The target is a CoA-binding domain-containing protein from Candidatus Falkowbacteria.

Target sequence: MRLTKNKIVAVVGASADPEKYGNKILNTLKVKGVKVYPVNPKADCIGGLRVWHSLKELPEKPDIISIVVPPAVSLQIVEQAKELGFDNLWFQPGSFDEQVIKKAESLNLNIEIEACILVAAISL

Starting minibinder sequence: SERANAERMARRLPELIGRLERAHAAGDREAFRTEYAKLKVNKDFFVQYLRDYGLLGDPGFRAMIEEVDRVLARLRPYL

Structure prediction before any mutation:
């Protein structure tokens, strides 16, 4: 799973709070020219971008789902991604545990758990 | 469990310290900057996880955070 400028990224756990990595990931991807969809069930706008309340609402299929939510929420996201045919999940530290990983693997999804998408985005 | 996952996250940090120090010793500027960022991001997520699950008071976890912070501070001038 490789991040390039022509990829479409959904950021699940996007945040308006500049102290949170959901904000840092979203802003860095935006500044680097990556097409991003912030996903957050409670926000309407972050950094001038329309916020989508779920993966189902996205206007197009993302190439990568960046996951920056707690493991219990990640488990729900894994199930939703499979249902929608979104195959590529990029997990930040702390967003997964063994249960999340086993579930994603059992559903034959592609997962990234070693590299950090923020670090990859900075290098774009 | 939340604690078992916190212990997994904590075990990752010494591995990342080792990677960072080896990149620094080798003079590989690109690897150094990459590993510095990885260590910082992993530590920040670890701290947030401990806070979210009420584990921030654990002395072993706090000692690990302090060690990572000392390494980051020592190596920051070389970025």
């Amino acid at each position: 799973m490789r991040l390039t400028k022509n990829k479409i990224v959904a950021v699940v756990g996007a945040s308006a709070d500049p102290e949170k990595y959901g904000n840092k990931i979203l802003n860095t991807l935006k500044v680097k020219g990556v097409k991003v969809y912030p996903v957050n069930p409670k926000a309407d706008c972050i950094g001038g971008l329309r916020v989508w309340h779920s993966l189902k609402e996205l206007p197009e299929k993302p190439d990568i789902i960046s996951i920056v939510v707690p493991p219990a929420v990640s488990l729900q996201i894994v199930e939703q991604a499979k249902e929608l045919g979104f195959d590529n999940l990029w997990f930040q530290p702390g967003s997964f545990d063994e249960q999340v990983i086993k579930k994603a693997e059992s559903l034959n999804l592609n997962i990234e758990i070693e590299a950090c998408i923020l670090v990859a985005a900075i290098s774009l | 469990s939340e604690r078992a996952n916190a212990e997994r996250m904590a075990r990752r940090l010494p591995e990342l310290i080792g990677r960072l120090e080896r990149a620094h010793a080798a003079g590989d500027r690109e690897a150094f900057r990459t590993e510095y960022a990885k260590l910082k991001v992993n530590k920040d997520f670890f701290v947030q996880y401990l806070r979210d699950y009420g584990l921030l008071g654990d002395p072993g976890f706090r000692a690990m955070i302090e060690e990572v912070d000392r390494v980051l501070a020592r190596l920051r001038p070389y970025l």

All structures and outcomes here are computed predictions, untested by experiment.

The first design changes the binder's K to E at position 38 and F to Y at position 45, both in helix 2, and ranks better than the start. K38 touches only target V119, whereas E38 also reaches A115 and C116 and hydrogen bonds to the C116 backbone. Y45 keeps the ring contacts with target Y21, Q92 and P93 and adds a hydrogen bond to Q92. Either new bond could contribute, and both substitutions pass into the current lead.

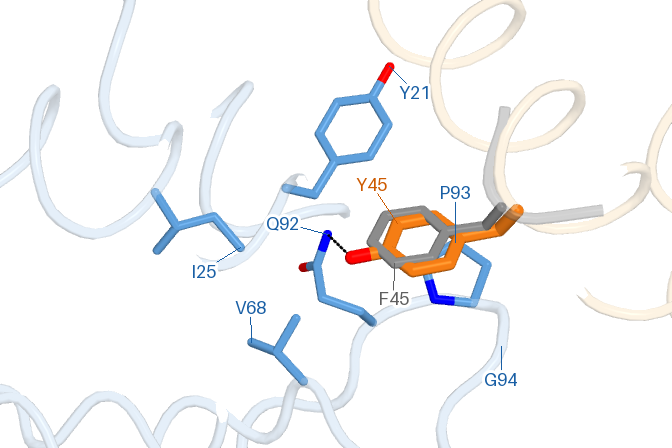
F to Y at position 45, with the old side chain in gray, the new one in orange and target residues, including Y21, Q92 and P93, in blue. Each close-up shows one of several predicted models, with close polar atoms joined by dashes; a bond that most other predictions lack is treated as absent in the text.

With N to W at position 5, in helix 1, predicted affinity decreases sharply. N5 hydrogen bonds to the backbone of target F96 and rests against D97, while the variant cannot be placed reliably. A bulky indole probably cannot reproduce the small amide's fit.

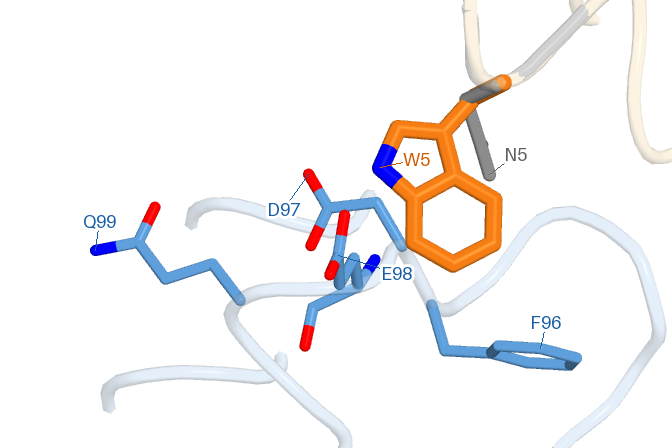
N to W at position 5, overlaid on the earlier pose beside target F96 and D97.

Combining M to N at position 9 with R to P at position 12 scores far below the current lead. In the lead, M9 touches target G94, and R12 forms a salt bridge and a backbone hydrogen bond with target E114. No dependable complex emerges for the variant. Proline can supply neither of arginine's bonds and may distort helix 1, though either substitution could be responsible.

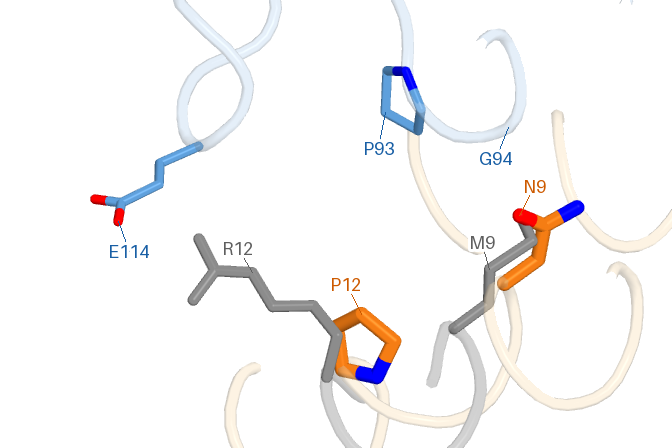
M to N at position 9 and R to P at position 12, with target P93, G94 and E114.

Substituting E to W at position 38 is predicted to diminish binding greatly. The indole lies against target P93, E114, A115 and C116, but the V119 contact and the hydrogen bond to C116 disappear, as does binder R12's bond to the E114 backbone. Added bulk appears to be a poor exchange for these polar interactions.

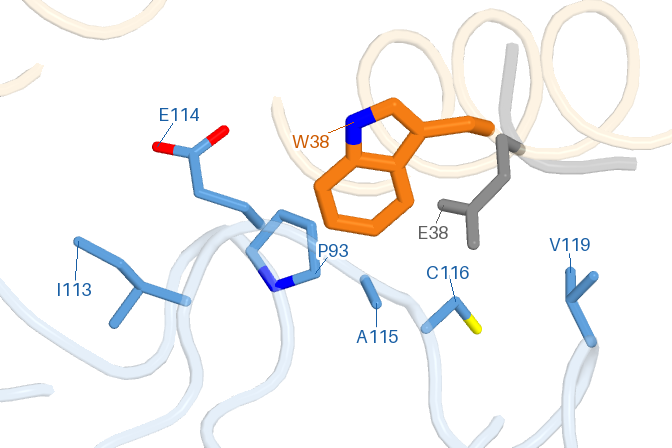
E to W at position 38, among target P93, E114, A115, C116 and V119.

A design with M to E at position 9 and E to R at position 38 ranks far worse. Its placement is uncertain, so the new contacts are unknown. Glutamate would bring a charge to the nonpolar contact with target G94, and arginine cannot accept a hydrogen bond as E38 presumably does from target C116.

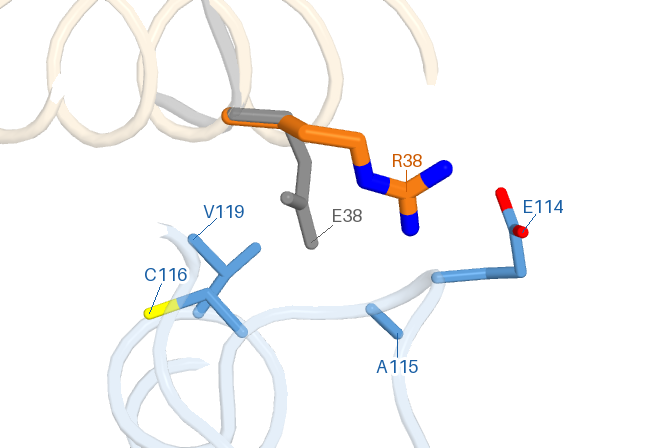
E to R at position 38, overlaid on the earlier pose near target A115, C116 and V119.

Changing R to Q at position 19 and K to W at position 40 is predicted to boost binding. Position 19, in helix 1, has no lasting target contact before or after, and position 40, in helix 2, only grazes target Y21 with either side chain. Binder R12 loses its salt bridge to target E114, and binder V41 its contact with Y21, so the contacts do not explain the gain. Both substitutions join the current lead.

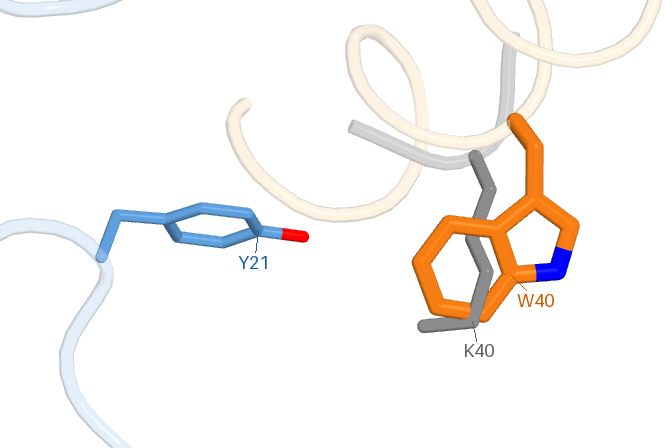
K to W at position 40, beside target Y21.

Pairing E to Y at position 38 with Y to F at position 53 is far inferior by the score. Y53, in helix 2, only brushes target P70 and P71, whereas E38 bonds to the target's C116 backbone. Losing that bond is the likelier cause, but the variant yields no trustworthy pose to confirm it.

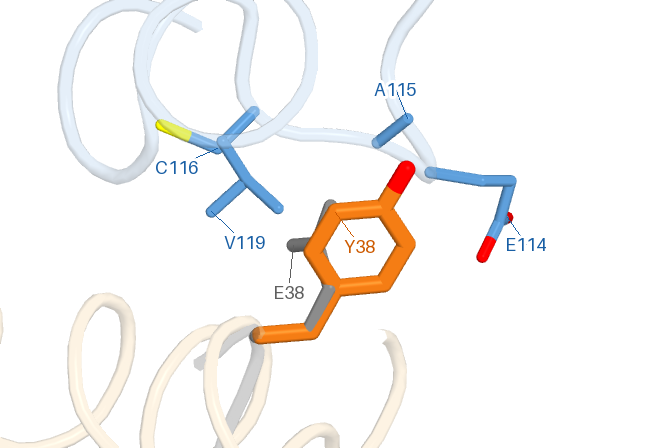
E to Y at position 38, with target E114, A115, C116 and V119.

After N to Y at position 5 and M to T at position 9, predicted affinity decreases steeply. The binding mode is unresolved. Tyrosine removes the amide that bonds to target F96, while the shorter, branched threonine may fail to reach target P93 and G94 as M9 does.

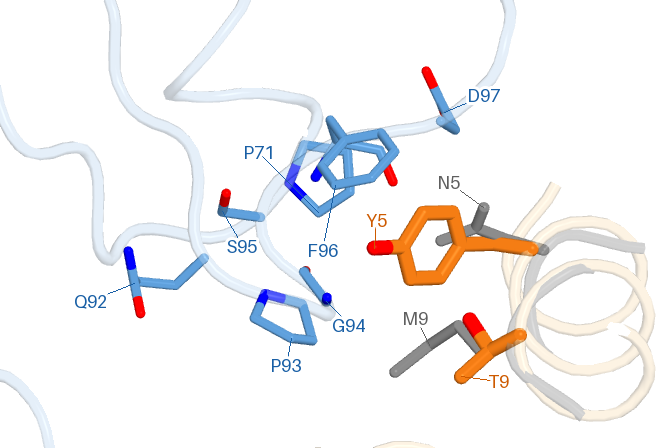
N to Y at position 5 and M to T at position 9, overlaid on the earlier pose near target P93, G94, F96 and D97.

The design carrying M to Y at position 9 and D to L at position 44 scores far below the current lead. It has no well-defined position on the target. A rigid ring may crowd target P93 and G94, and leucine cannot make the hydrogen bond that D44, in helix 2, forms with target Y21.

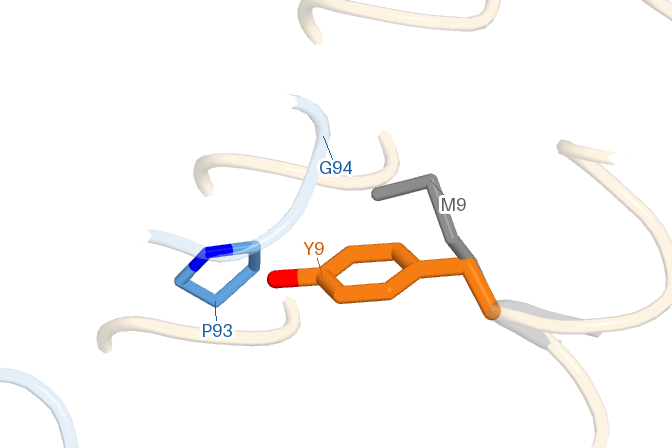
M to Y at position 9, overlaid on the earlier pose beside target P93 and G94.

Introducing M to T at position 9 with Y to N at position 49 ranks far worse. T9 loses methionine's contacts with target P93 and G94, and N49, in helix 2, only skims those residues, where Y49 rests on G94. Binder N5 also releases target F96 and D97. New contacts from binder R8 to target D97 and binder Q48 to target Y21 apparently do not compensate for the looser fit along this loop.

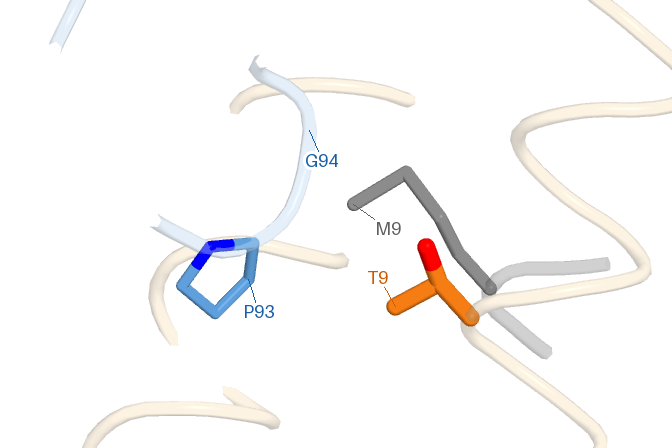
M to T at position 9, with target P93 and G94.

With N to Y at position 42, in helix 2, predicted affinity is essentially unchanged. The ring settles against target P93, which asparagine scarcely reaches, and binder V41 regains target Y21. However, binder R12 loses its backbone bond to target E114, and binder E38 its packing against target C116. These effects may cancel, and the substitution is not kept.

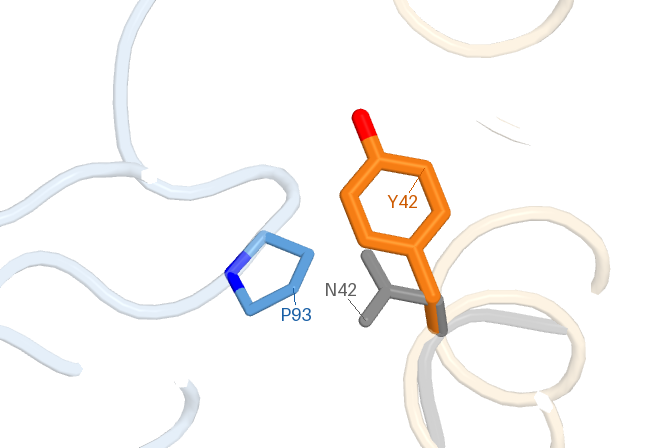
N to Y at position 42, beside target P93.

Together, R to M at position 8 and Q to M at position 48 are predicted to diminish binding severely. R8, in helix 1, lies against target F96 and hydrogen bonds to its backbone, while Q48, in helix 2, makes no persistent contact. The variant's pose is unreliable, but loss of arginine's hydrogen bond is a plausible cause.

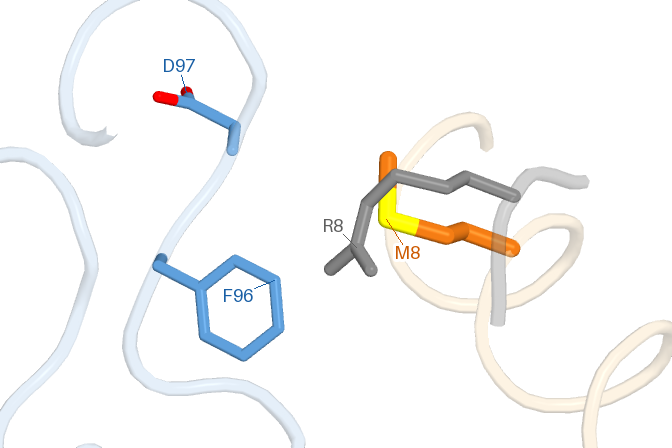
R to M at position 8, with target F96 and D97.

The combination of V to A at position 41 and Y to D at position 49 is much inferior by the score. In the lead, these helix 2 residues cover target C116 and G94, respectively. Both replacements remove nonpolar surface and one adds a charge, which may be why no convincing complex is predicted.

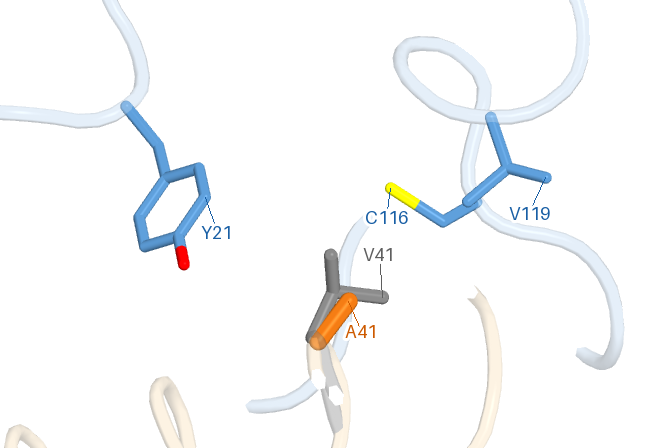
V to A at position 41, overlaid on the earlier pose near target Y21, C116 and V119.

Changing N to K at position 5 and Q to M at position 48 ranks far worse. The new contacts cannot be assigned with confidence. Because binder Q48 has no stable contact to lose, the more likely explanation is that the long, charged lysine fits poorly where N5 meets target F96 and D97.

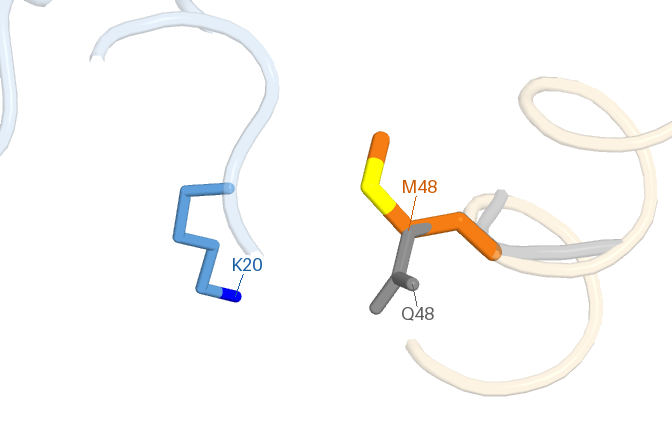
Q to M at position 48, overlaid on the earlier pose beside target K20.

With E to Y at position 35, in helix 2, predicted affinity increases. Neither side chain touches the target consistently. Elsewhere, binder V41 regains target Y21, and binder Y45 picks up target G94 as binder M9 loses it. The effect may therefore be indirect, through a small shift in how the helices sit. This design becomes the current lead.

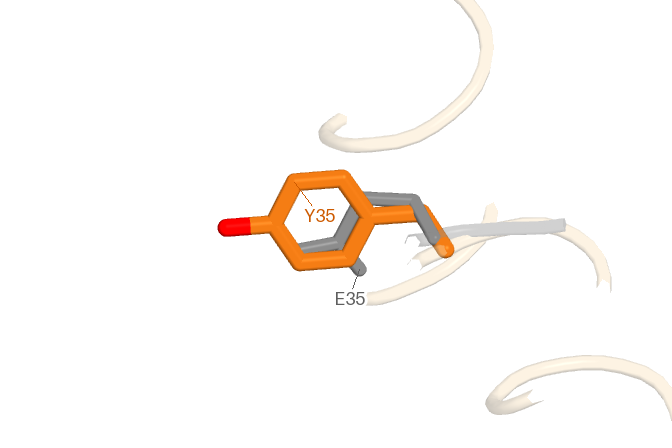
E to Y at position 35, with no target residue near enough to be drawn.

Substituting Y to M at position 45 scores about level with the current lead. Methionine retains the packing against target Y21, Q92 and P93 but gives up the G94 contact and the hydrogen bond to Q92, while binder M9 and Y49 return to G94. This suggests that filling the site matters more than the hydroxyl does. The lead keeps Y45.

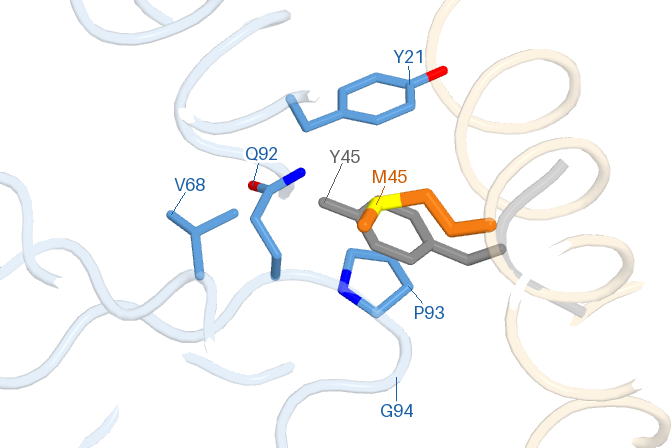
Y to M at position 45, among target Y21, V68, Q92, P93 and G94.

The best design overall ranks far better than the start and has a confidently predicted interface. It carries R to Q at position 19, E to Y at position 35, K to E at position 38, K to W at position 40 and F to Y at position 45.

Final sequence: SERANAERMARRLPELIGQLERAHAAGDREAFRTYYAELWVNKDYFVQYLRDYGLLGDPGFRAMIEEVDRVLARLRPYL

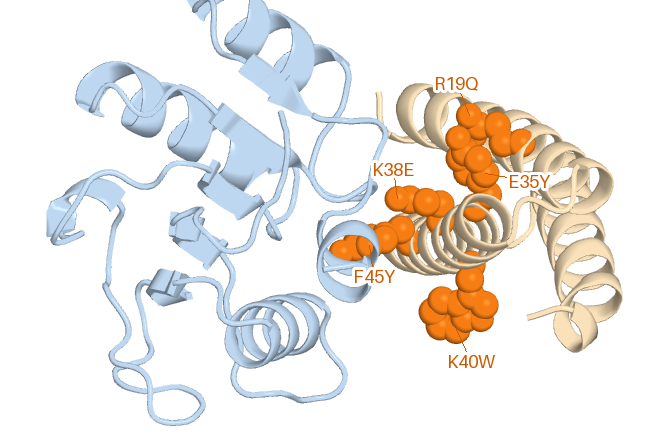
The whole final complex, with the target in pale blue, the binder in pale orange and side chains that differ from the start as orange spheres.

The predictions favor a binder that hydrogen bonds to the backbone of the target's loops. Helix 1 does this with a small amide at position 5 for target F96, arginine at position 8 for P93 and F96, and arginine at position 12 for E114. On helix 2, they favor glutamate at position 38 for the target's C116 backbone and a large, mostly nonpolar side chain, tyrosine or methionine, at position 45 against target Y21, Q92 and P93. Binder A37, V41 and N42 complete the packing, and D44 hydrogen bonds to target Y21. Substitutions with little or no direct contact, such as tyrosine at position 35, can also raise predicted affinity.

The clearest thing to avoid is tryptophan at position 5 or 38, since each ranks far worse on its own. Tyrosine at either site, lysine at 5, arginine at 38, proline at 12 and the tested replacements of R8, M9, V41, D44 and Y49 also appear unfavorable, but all occur in paired substitutions, so their individual costs remain uncertain.